The target is a bacterial response regulator receiver protein.

Target sequence: MKKILLVDDSRFVRNTTKKLLIELGYDDSIIYEASTGEEAITIHEKERPDFIFLDLLMPGMGGEEALRQIREKDKDCYISILSSNFQKPVQERVLQSGANLFIEKNINAQKIKEVITAYDSTR

Starting antibody Fv, numbered sequentially along each chain: VH: QVQLVQSGAEVKKPGASVKVSCRASGYISDRYAISWVRQAPGQGLEWMGWIVLINGFADYSQKLQGRVTMTTDTSTNTVYMELRTLQSDDTAVYYCARFVEDRDYRGSHPGMDVWGQGTTVTVSS VL: DVVMTQSPLSLPVTLGQPASISCRSSQSLVNSLGNTHLNWFQQGPGQSPRRLIYKASNRASGVPDRFSGSGSGTDFTLKISRVEAEDVGVYYCMQDLEDGLTFGGGTKVEIK

Computed backbone of the complex, before any changes:
């Protein structure tokens, strides 16, 4: 993972995720941040990240629509959905829309390791 | 109408630890952190770190990393700041302050908007 | 760390006259979203700090309109258009750009 995009409307979630990535050995990665779906699409078009952490619930364009638009243009980037909504229909819908992983928004070192393991299995 | 009420003054010897509490009243959400700022006598303000009250995520200043720990008790809406291995230059007034993040929501503006009354910690031999 | 430098360190003022305080950051305080992460605080004698200005130029609730903030990038100014006796105290700028918060060294405002 050389280029990572963190998409969440919470500065605290983005800061926590970034610190955990650095602690786990991604201090050489370029970490981009977006707080809306619209910003995520703009940064994706410009920078073409290898990996995206994507929140579903954001003001304006939510994460589901951002996922759809990114996947129209990029089938290769790894997209991990972050959500506090564990309802199976939501989970199934985003995976069917091209998300690679669905994880709980309680970000910690173990969950980041699980994401990295899943990502590495696809390379 | 958020208020932050801190624990009382403390006197400590070098090498000890201190644990200061900050109780928040009013509405609490995941959009707030409690920041800790200290001020040595006659000196300026120094940010120590913050913790999100509702979920316990903490971030510490580089200078104090390894010596400071912040924790929460959601049942009482209280944040604790513990500073270990105290030296005389840790003598200061310790403030808690609410930090509102840059998310657009009702009636709040980002930054440190509400401050506690301060807790004097004196470290002397 | 972002270094915040204030000037002057001490500012004796005459009641009713304007006052101006400078703050400079070691790097731009504008984030990738265009927000300027600069705040101003006042600390009266024996009191906790209180916020005056957020996002470089926005007055906090209850702050008199004689206080104004300006600037962008790395250079910022707090102005008091007409100093009143209650304005004595120490003024601090602060950056809240990501990865730690830092304060300027303070400017002590006193009535001559």
């Amino acid at each position: 993972m050389k280029k990572i995009l963190l998409v969440d409307d919470s500065r605290f979630v983005r800061n926590t995720t970034k610190k955990l990535l650095i602690e786990l050995g991604y201090d050489d990665s370029i970490i981009y941040e977006a707080s809306t779906g619209e910003e995520a699409i703009t940064i994706h078009e410009k920078e073409r990240p290898d990996f995206i952490f994507l929140d579903l619930l954001m003001p304006g364009m939510g994460g589901e629509e951002a996922l759809r638009q990114i996947r129209e243009k990029d089938k290769d980037c790894y997209i991990s959905i972050l959500s506090s909504n564990f309802q199976k229909p939501v989970q199934e819908r985003v995976l069917q829309s091209g998300a690679n992983l669905f994880i709980e928004k309680n970000i910690n070192a173990q969950k980041i390791k699980e994401v990295i393991t899943a990502y590495d299995s696809t390379r | 109408q958020v208020q932050l009420v801190q624990s009382g003054a403390e006197v400590k010897k070098p090498g000890a630890s201190v644990k200061v509490s900050c109780r928040a009243s009013g509405y609490i959400s995941d959009r707030y952190a409690i920041s800790w700022v200290r001020q040595a006598p006659g000196q300026g303000l120094e940010w120590m770190g913050w913790i999100v009250l509702i979920n316990g995520f903490a971030d510490y200043s580089q200078k104090l990393q390894g010596r400071v720990t912040m924790t929460t008790d959601t049942s009482t809406n209280t944040v604790y700041m513990e500073l270990r291995t105290l030296q005389s230059d840790d003598t200061a007034v310790y403030y808690c302050a609410r930090f509102v993040e840059d998310r657009d929501y009702r009636g709040s503006h980002p930054g440190m908007d509400v401050w506690g009354q301060g807790t004097t910690v004196t470290v002397s031999s | 760390d972002v270094v915040m430098t204030q000037s002057p360190l001490s500012l004796p003022v005459t009641l009713g006259q304007p006052a101006s305080i400078s703050c400079r950051s070691s790097q731009s305080l504008v984030n990738s979203l265009g927000n300027t992460h600069l705040n101003w605080f006042q600390q009266g004698p024996g009191q906790s700090p209180r916020r005056l200005i957020y996002k470089a130029s926005n007055r906090a609730s209850g702050v008199p309109d004689r206080f104004s903030g300006s600037g962008s990038g790395t250079d910022f100014t707090l102005k008091i258009s007409r100093v009143e006796a209650e304005d004595v105290g120490v003024y601090y700028c602060m950056q809240d750009l990501e990865d730690g918060l830092t304060f300027g060294g303070g400017t002590k405002v006193e009535i001559k």

Every structure here is predicted, and every binding outcome is inferred from those predictions rather than measured.

## Trial 1: heavy Phe57His

According to the structural model, heavy Phe57His in CDR-H2 leaves binding essentially unaffected. Phenylalanine rests against target Thr16 and Ile107, whereas the more polar histidine only grazes Thr16 and Lys19. The original contacts therefore seem to contribute little. The starting design remains the reference, the best design so far.

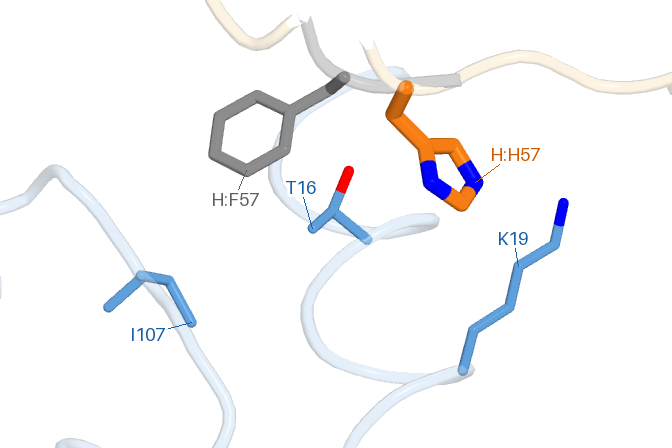
Heavy Phe57His near target Thr16, Lys19 and Ile107, with the old side chain gray, the new one orange and target residues blue. Here and below, any dashes link polar atoms that lie close in one sampled model; the text counts only contacts that most of the models share.

## Trial 2: heavy Phe57Leu

According to the prediction, heavy Phe57Leu makes the binder no better or worse at holding the target. Leucine keeps the contact with target Thr16 but loses Ile107, while heavy Tyr105 gains one with target Pro59. A smaller aliphatic group apparently serves about as well as the ring. The swap is not kept.

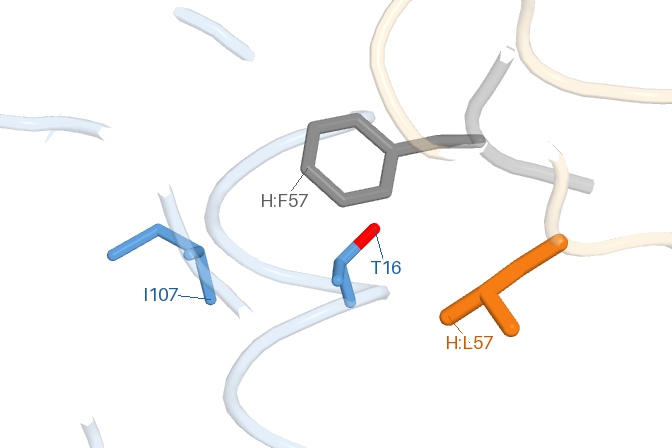
Heavy Phe57Leu with target Thr16 and Ile107.

## Trial 3: heavy Arg31Leu

The heavy Arg31Leu variant is predicted to bind much like the reference. Both side chains at this CDR-H1 position merely brush target Phe12, so there is little interaction to lose. Elsewhere, heavy Arg103 approaches the similarly charged target Lys105 without an evident net cost. Arginine stays.

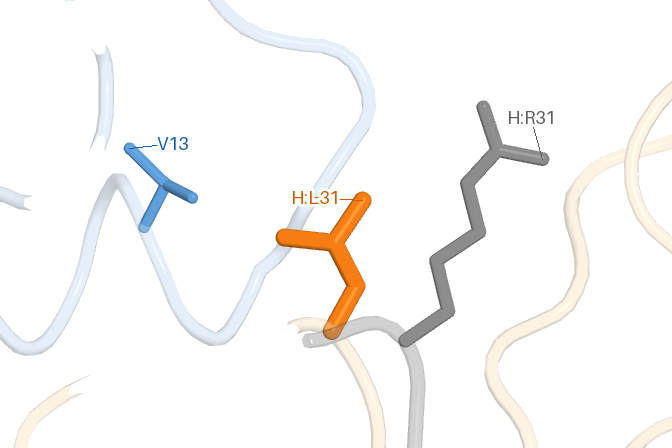
Heavy Arg31Leu near target Val13, with the old binder laid onto the new pose.

## Trial 4: heavy Glu101Tyr + light Glu98Asp

In the model, heavy Glu101Tyr + light Glu98Asp looks like a far worse binder than the reference. Heavy Glu101, in CDR-H3, lies against target Ser10 and Phe12 and hydrogen-bonds to Ser10 and the Arg11 backbone. Light Glu98, in CDR-L3, only skims target Arg11.

The variant cannot be placed reliably, so its contacts are unknown. A bulky tyrosine plausibly disrupts the carboxylate's hydrogen bonds, but the effects of the two swaps cannot be separated. Both are discarded.

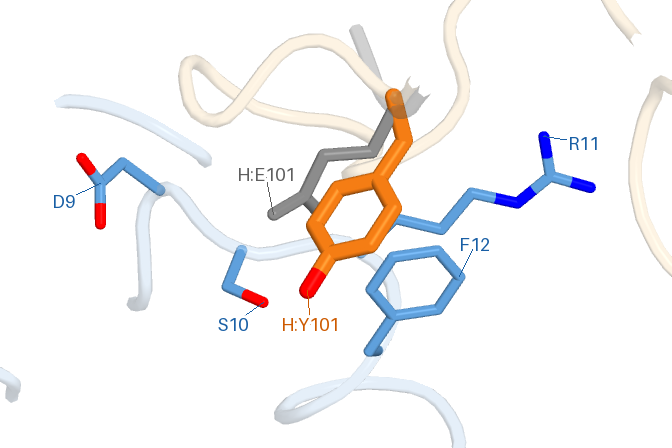
Heavy Glu101Tyr laid onto the earlier pose, beside target Asp9, Ser10, Arg11 and Phe12.

## Trial 5: heavy Asp102Gly + Tyr105Val

The model suggests that heavy Asp102Gly + Tyr105Val leaves affinity higher than before. Neither original CDR-H3 residue touches the target consistently. Valine does not either, and glycine only grazes target Asp9 and Ser10.

The larger changes occur elsewhere. Heavy Asp30 now meets target Val13 and Asn106, and heavy Arg31 forms a salt bridge with target Asp8, although heavy Glu101 loses its hydrogen bonds to target Ser10 and Arg11. Removing a negative charge near target Asp9, or freeing the loop backbone, may let the antibody settle differently, though neither swap can be credited alone. This variant becomes the reference.

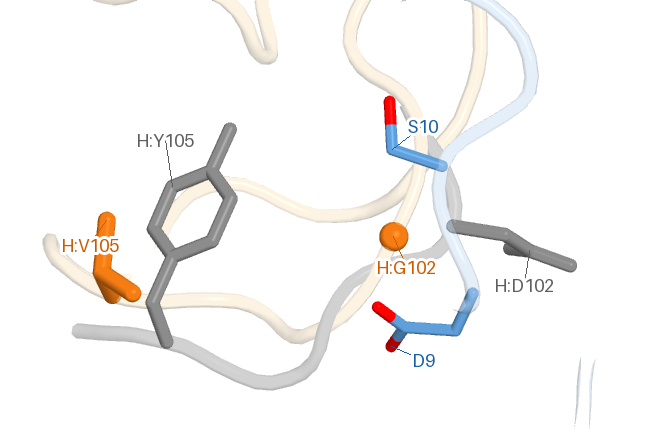
Heavy Asp102Gly + Tyr105Val near target Asp9 and Ser10, with the old binder laid onto the new pose.

## Trial 6: heavy Trp50Leu

For heavy Trp50Leu in CDR-H2, predicted binding is down. Tryptophan spans target Arg11 and Phe12, but leucine reaches only Phe12. Heavy Asp30 also loses target Asn106, and heavy Phe57 trades target Leu20 and Glu23 for Asn15. Heavy Glu101 recovers its hydrogen bonds, evidently too little to compensate. The broad indole probably helps seat the antibody, and tryptophan is retained.

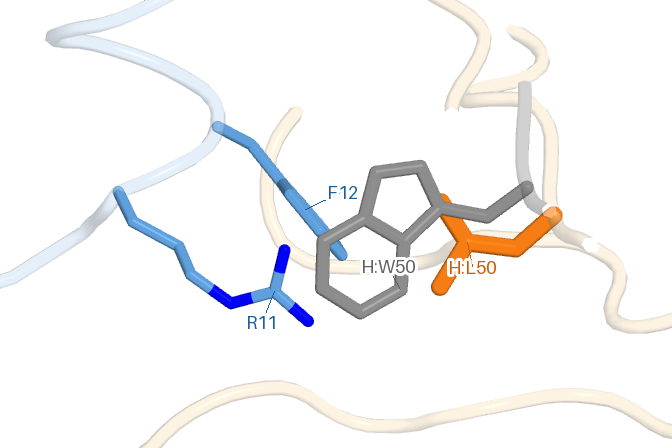
Heavy Trp50Leu with target Arg11 and Phe12.

## Trial 7: heavy Arg31Phe + Glu101Lys

According to the structural model, heavy Arg31Phe + Glu101Lys sharply decreases binding. In the reference, heavy Arg31 forms salt bridges with target Asp8, Asp9 and Asp55, despite nearby Lys105, and heavy Glu101 pairs with target Arg11.

No dependable pose emerges for the variant. Phenylalanine cannot balance the acidic cluster, and lysine would face a positive arginine, so either swap could be responsible. Neither is kept.

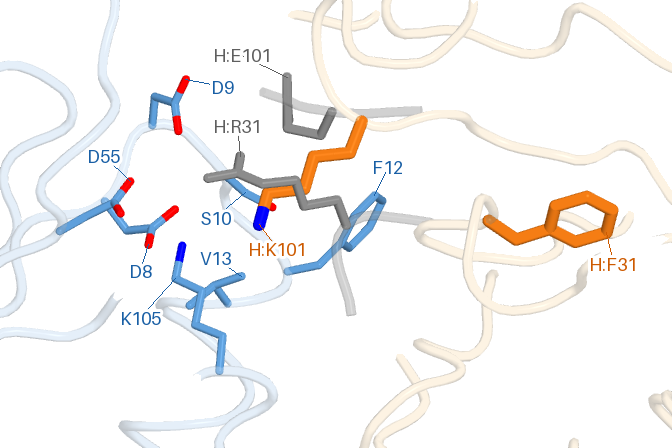
Heavy Arg31Phe + Glu101Lys laid onto the earlier pose, with target residues including Asp8, Asp9, Phe12, Asp55 and Lys105.

## Trial 8: heavy Met112Leu

According to the prediction, heavy Met112Leu leaves the binder about as good at holding the target. Neither residue makes lasting target contact from this CDR-H3 position, and their similar size and hydrophobicity probably preserve the loop. The reference is unchanged.

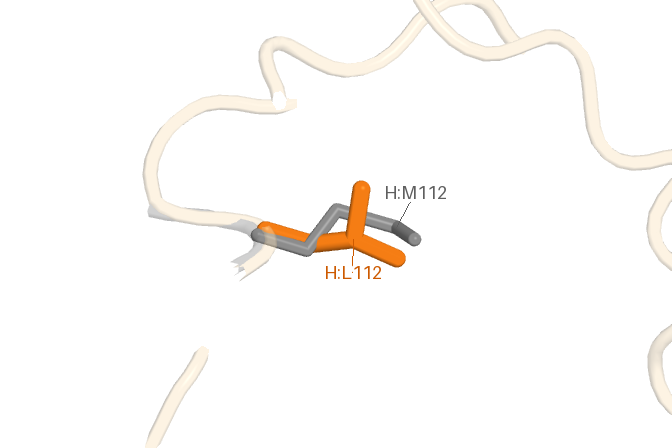
Heavy Met112Leu, with no target residue close enough to draw.

## Trial 9: heavy Phe57Trp

The heavy Phe57Trp variant is predicted to be a stronger binder than the reference. Phenylalanine by now lies along target Thr16, Lys19, Leu20 and Glu23. Tryptophan keeps Thr16 and Lys19 but exchanges the others for Phe12 and Asn15, further along the helix.

Target Lys19 loses its hydrogen bond to the heavy Ala58 backbone and its salt bridge with heavy Asp59. Bringing a larger ring against target Phe12 appears to outweigh these losses. Histidine and leucine do not reach that residue, although their trials use an earlier reference. Tryptophan is carried forward.

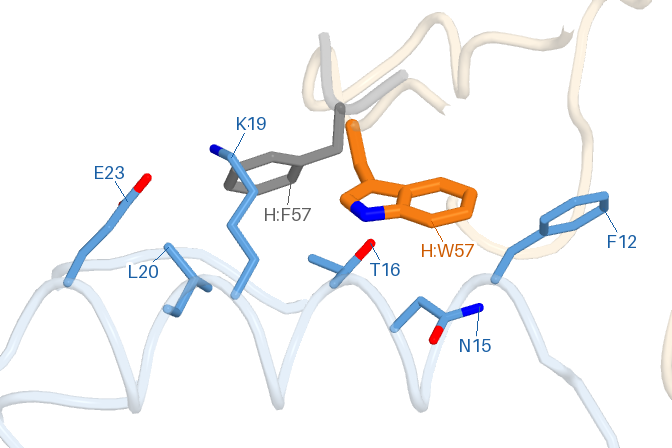
Heavy Phe57Trp with target Phe12, Asn15, Thr16, Lys19, Leu20 and Glu23.

## Trial 10: heavy Arg31Asn + Glu101Leu

As modelled, heavy Arg31Asn + Glu101Leu looks like a much worse binder than the reference. Neutral asparagine cannot reproduce the salt bridges to target Asp8, Asp9 and Asp55, nor leucine the one to target Arg11. The variant's placement is too uncertain to assign contacts.

No positive charge is introduced this time, which suggests that losing the original interactions is damaging enough. Every variant that replaces heavy Glu101 fares badly, but each includes a second swap. The reference stands.

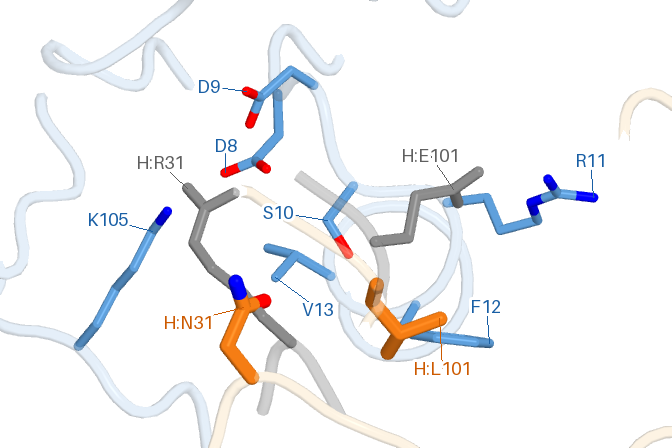
Heavy Arg31Asn + Glu101Leu laid onto the earlier pose, with target Asp8 through Val13 and Lys105.

## Trial 11: light Leu33His

The model suggests that light Leu33His leaves affinity roughly where it was. This CDR-L1 leucine touches target Thr36 and Pro59, and histidine retains only Thr36. The position seems to tolerate a more polar side chain without benefiting from it. Leucine stays.

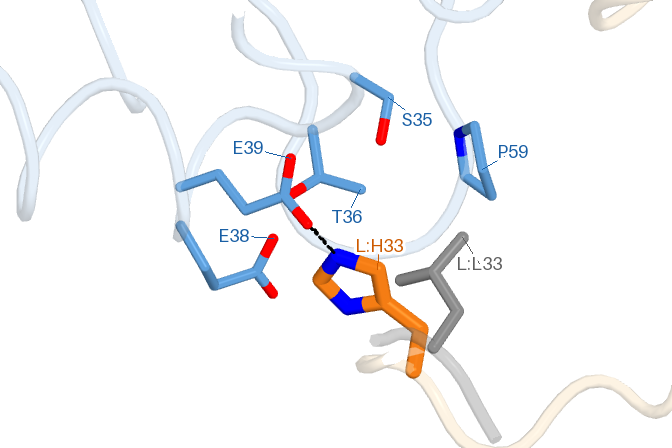
Light Leu33His with target Ser35, Thr36, Glu38, Glu39 and Pro59.

## Trial 12: heavy Pro110Val

For heavy Pro110Val in CDR-H3, computed binding is up. Neither residue engages the target steadily, so the effect is probably indirect. Removing proline's backbone constraint may let the loop adjust: heavy Arg103 now meets target Pro59, and heavy Val105 meets target Asn85. Heavy Arg31 loses its salt bridges to target Asp8 and Asp9, which suggests they are dispensable in this arrangement. The variant becomes the reference.

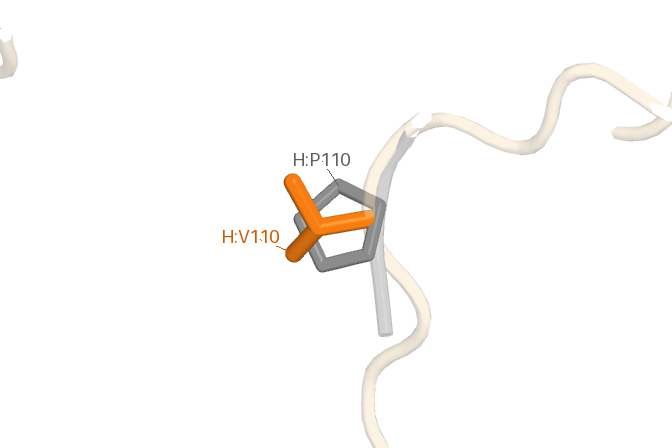
Heavy Pro110Val, with no target residue near enough to be shown.

## Trial 13: light Ser32Thr + Leu33Ile

The light Ser32Thr + Leu33Ile variant is expected to bind about as well as the reference. Threonine preserves serine's hydrogen bond to target Glu39, and isoleucine preserves leucine's contact with target Thr36, as suits such conservative swaps. A new salt bridge between light Asp99 and target Arg11 brings no clear benefit. Neither swap is adopted.

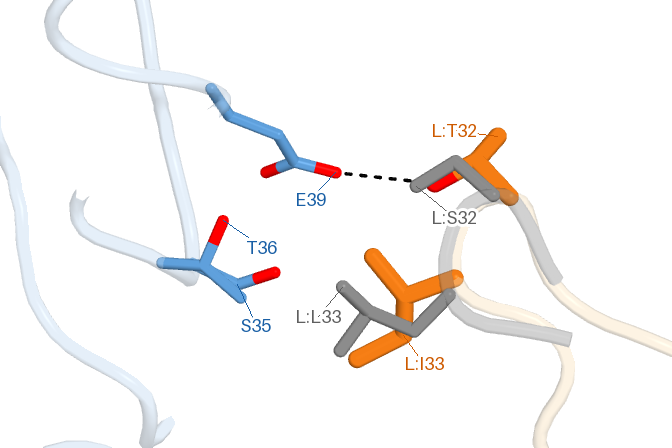
Light Ser32Thr + Leu33Ile with target Ser35, Thr36 and Glu39.

## Trial 14: heavy Ser29Asp

According to the structural model, heavy Ser29Asp in CDR-H1 greatly decreases binding. Both residues only brush target Asn106, so the local contacts do not explain the drop. Farther away, heavy Asn55, Arg103 and Val105 lose their packing against target Thr16, Pro59 and Asn85, respectively, while light Asp99 gains a salt bridge with target Arg11. An extra negative charge beside heavy Asp30 may disturb how the loops sit. Serine is retained.

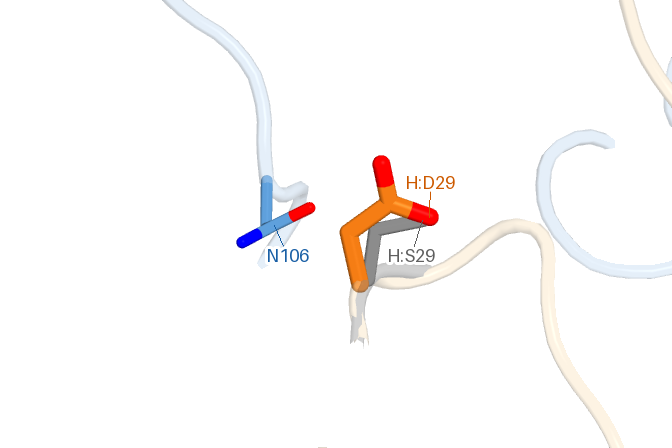
Heavy Ser29Asp beside target Asn106.

## The resulting design

The best design is the reference from trial 12, carrying heavy Phe57Trp + Asp102Gly + Tyr105Val + Pro110Val. It is predicted to bind far better than the starting antibody, with moderate confidence in the modelled interface.

Final sequence: VH: QVQLVQSGAEVKKPGASVKVSCRASGYISDRYAISWVRQAPGQGLEWMGWIVLINGWADYSQKLQGRVTMTTDTSTNTVYMELRTLQSDDTAVYYCARFVEGRDVRGSHVGMDVWGQGTTVTVSS VL: DVVMTQSPLSLPVTLGQPASISCRSSQSLVNSLGNTHLNWFQQGPGQSPRRLIYKASNRASGVPDRFSGSGSGTDFTLKISRVEAEDVGVYYCMQDLEDGLTFGGGTKVEIK

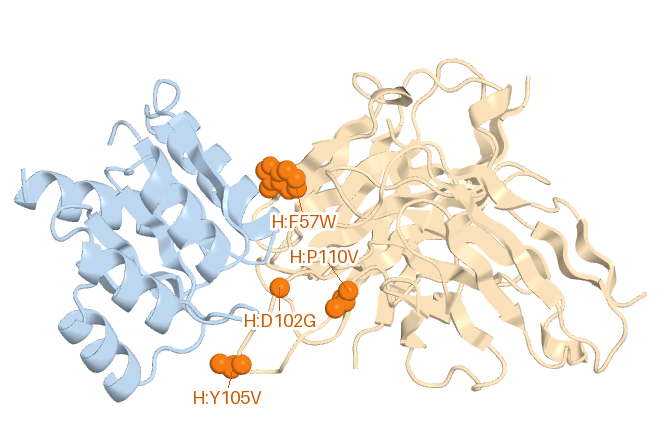
The final complex, with the target pale blue, the binder pale orange and side chains that differ from the start as orange spheres.

The predictions favor a hydrophobic enclosure for target Phe12, built from heavy Ala33, Trp50, Val52, Trp57 and Phe99, with tryptophan the best residue tried at 50 and 57. Beside it, they favor keeping acidic heavy Glu101 against target Ser10 and Arg11. In CDR-H3, they prefer glycine at 102 together with valine at 105, and valine over proline at 110, apparently for how these position other residues. Light 32 and 33 tolerate modest changes.

The changes to avoid are shrinking heavy Trp50 to leucine, placing aspartate at heavy 29 and, on the evidence of paired swaps only, replacing heavy Glu101.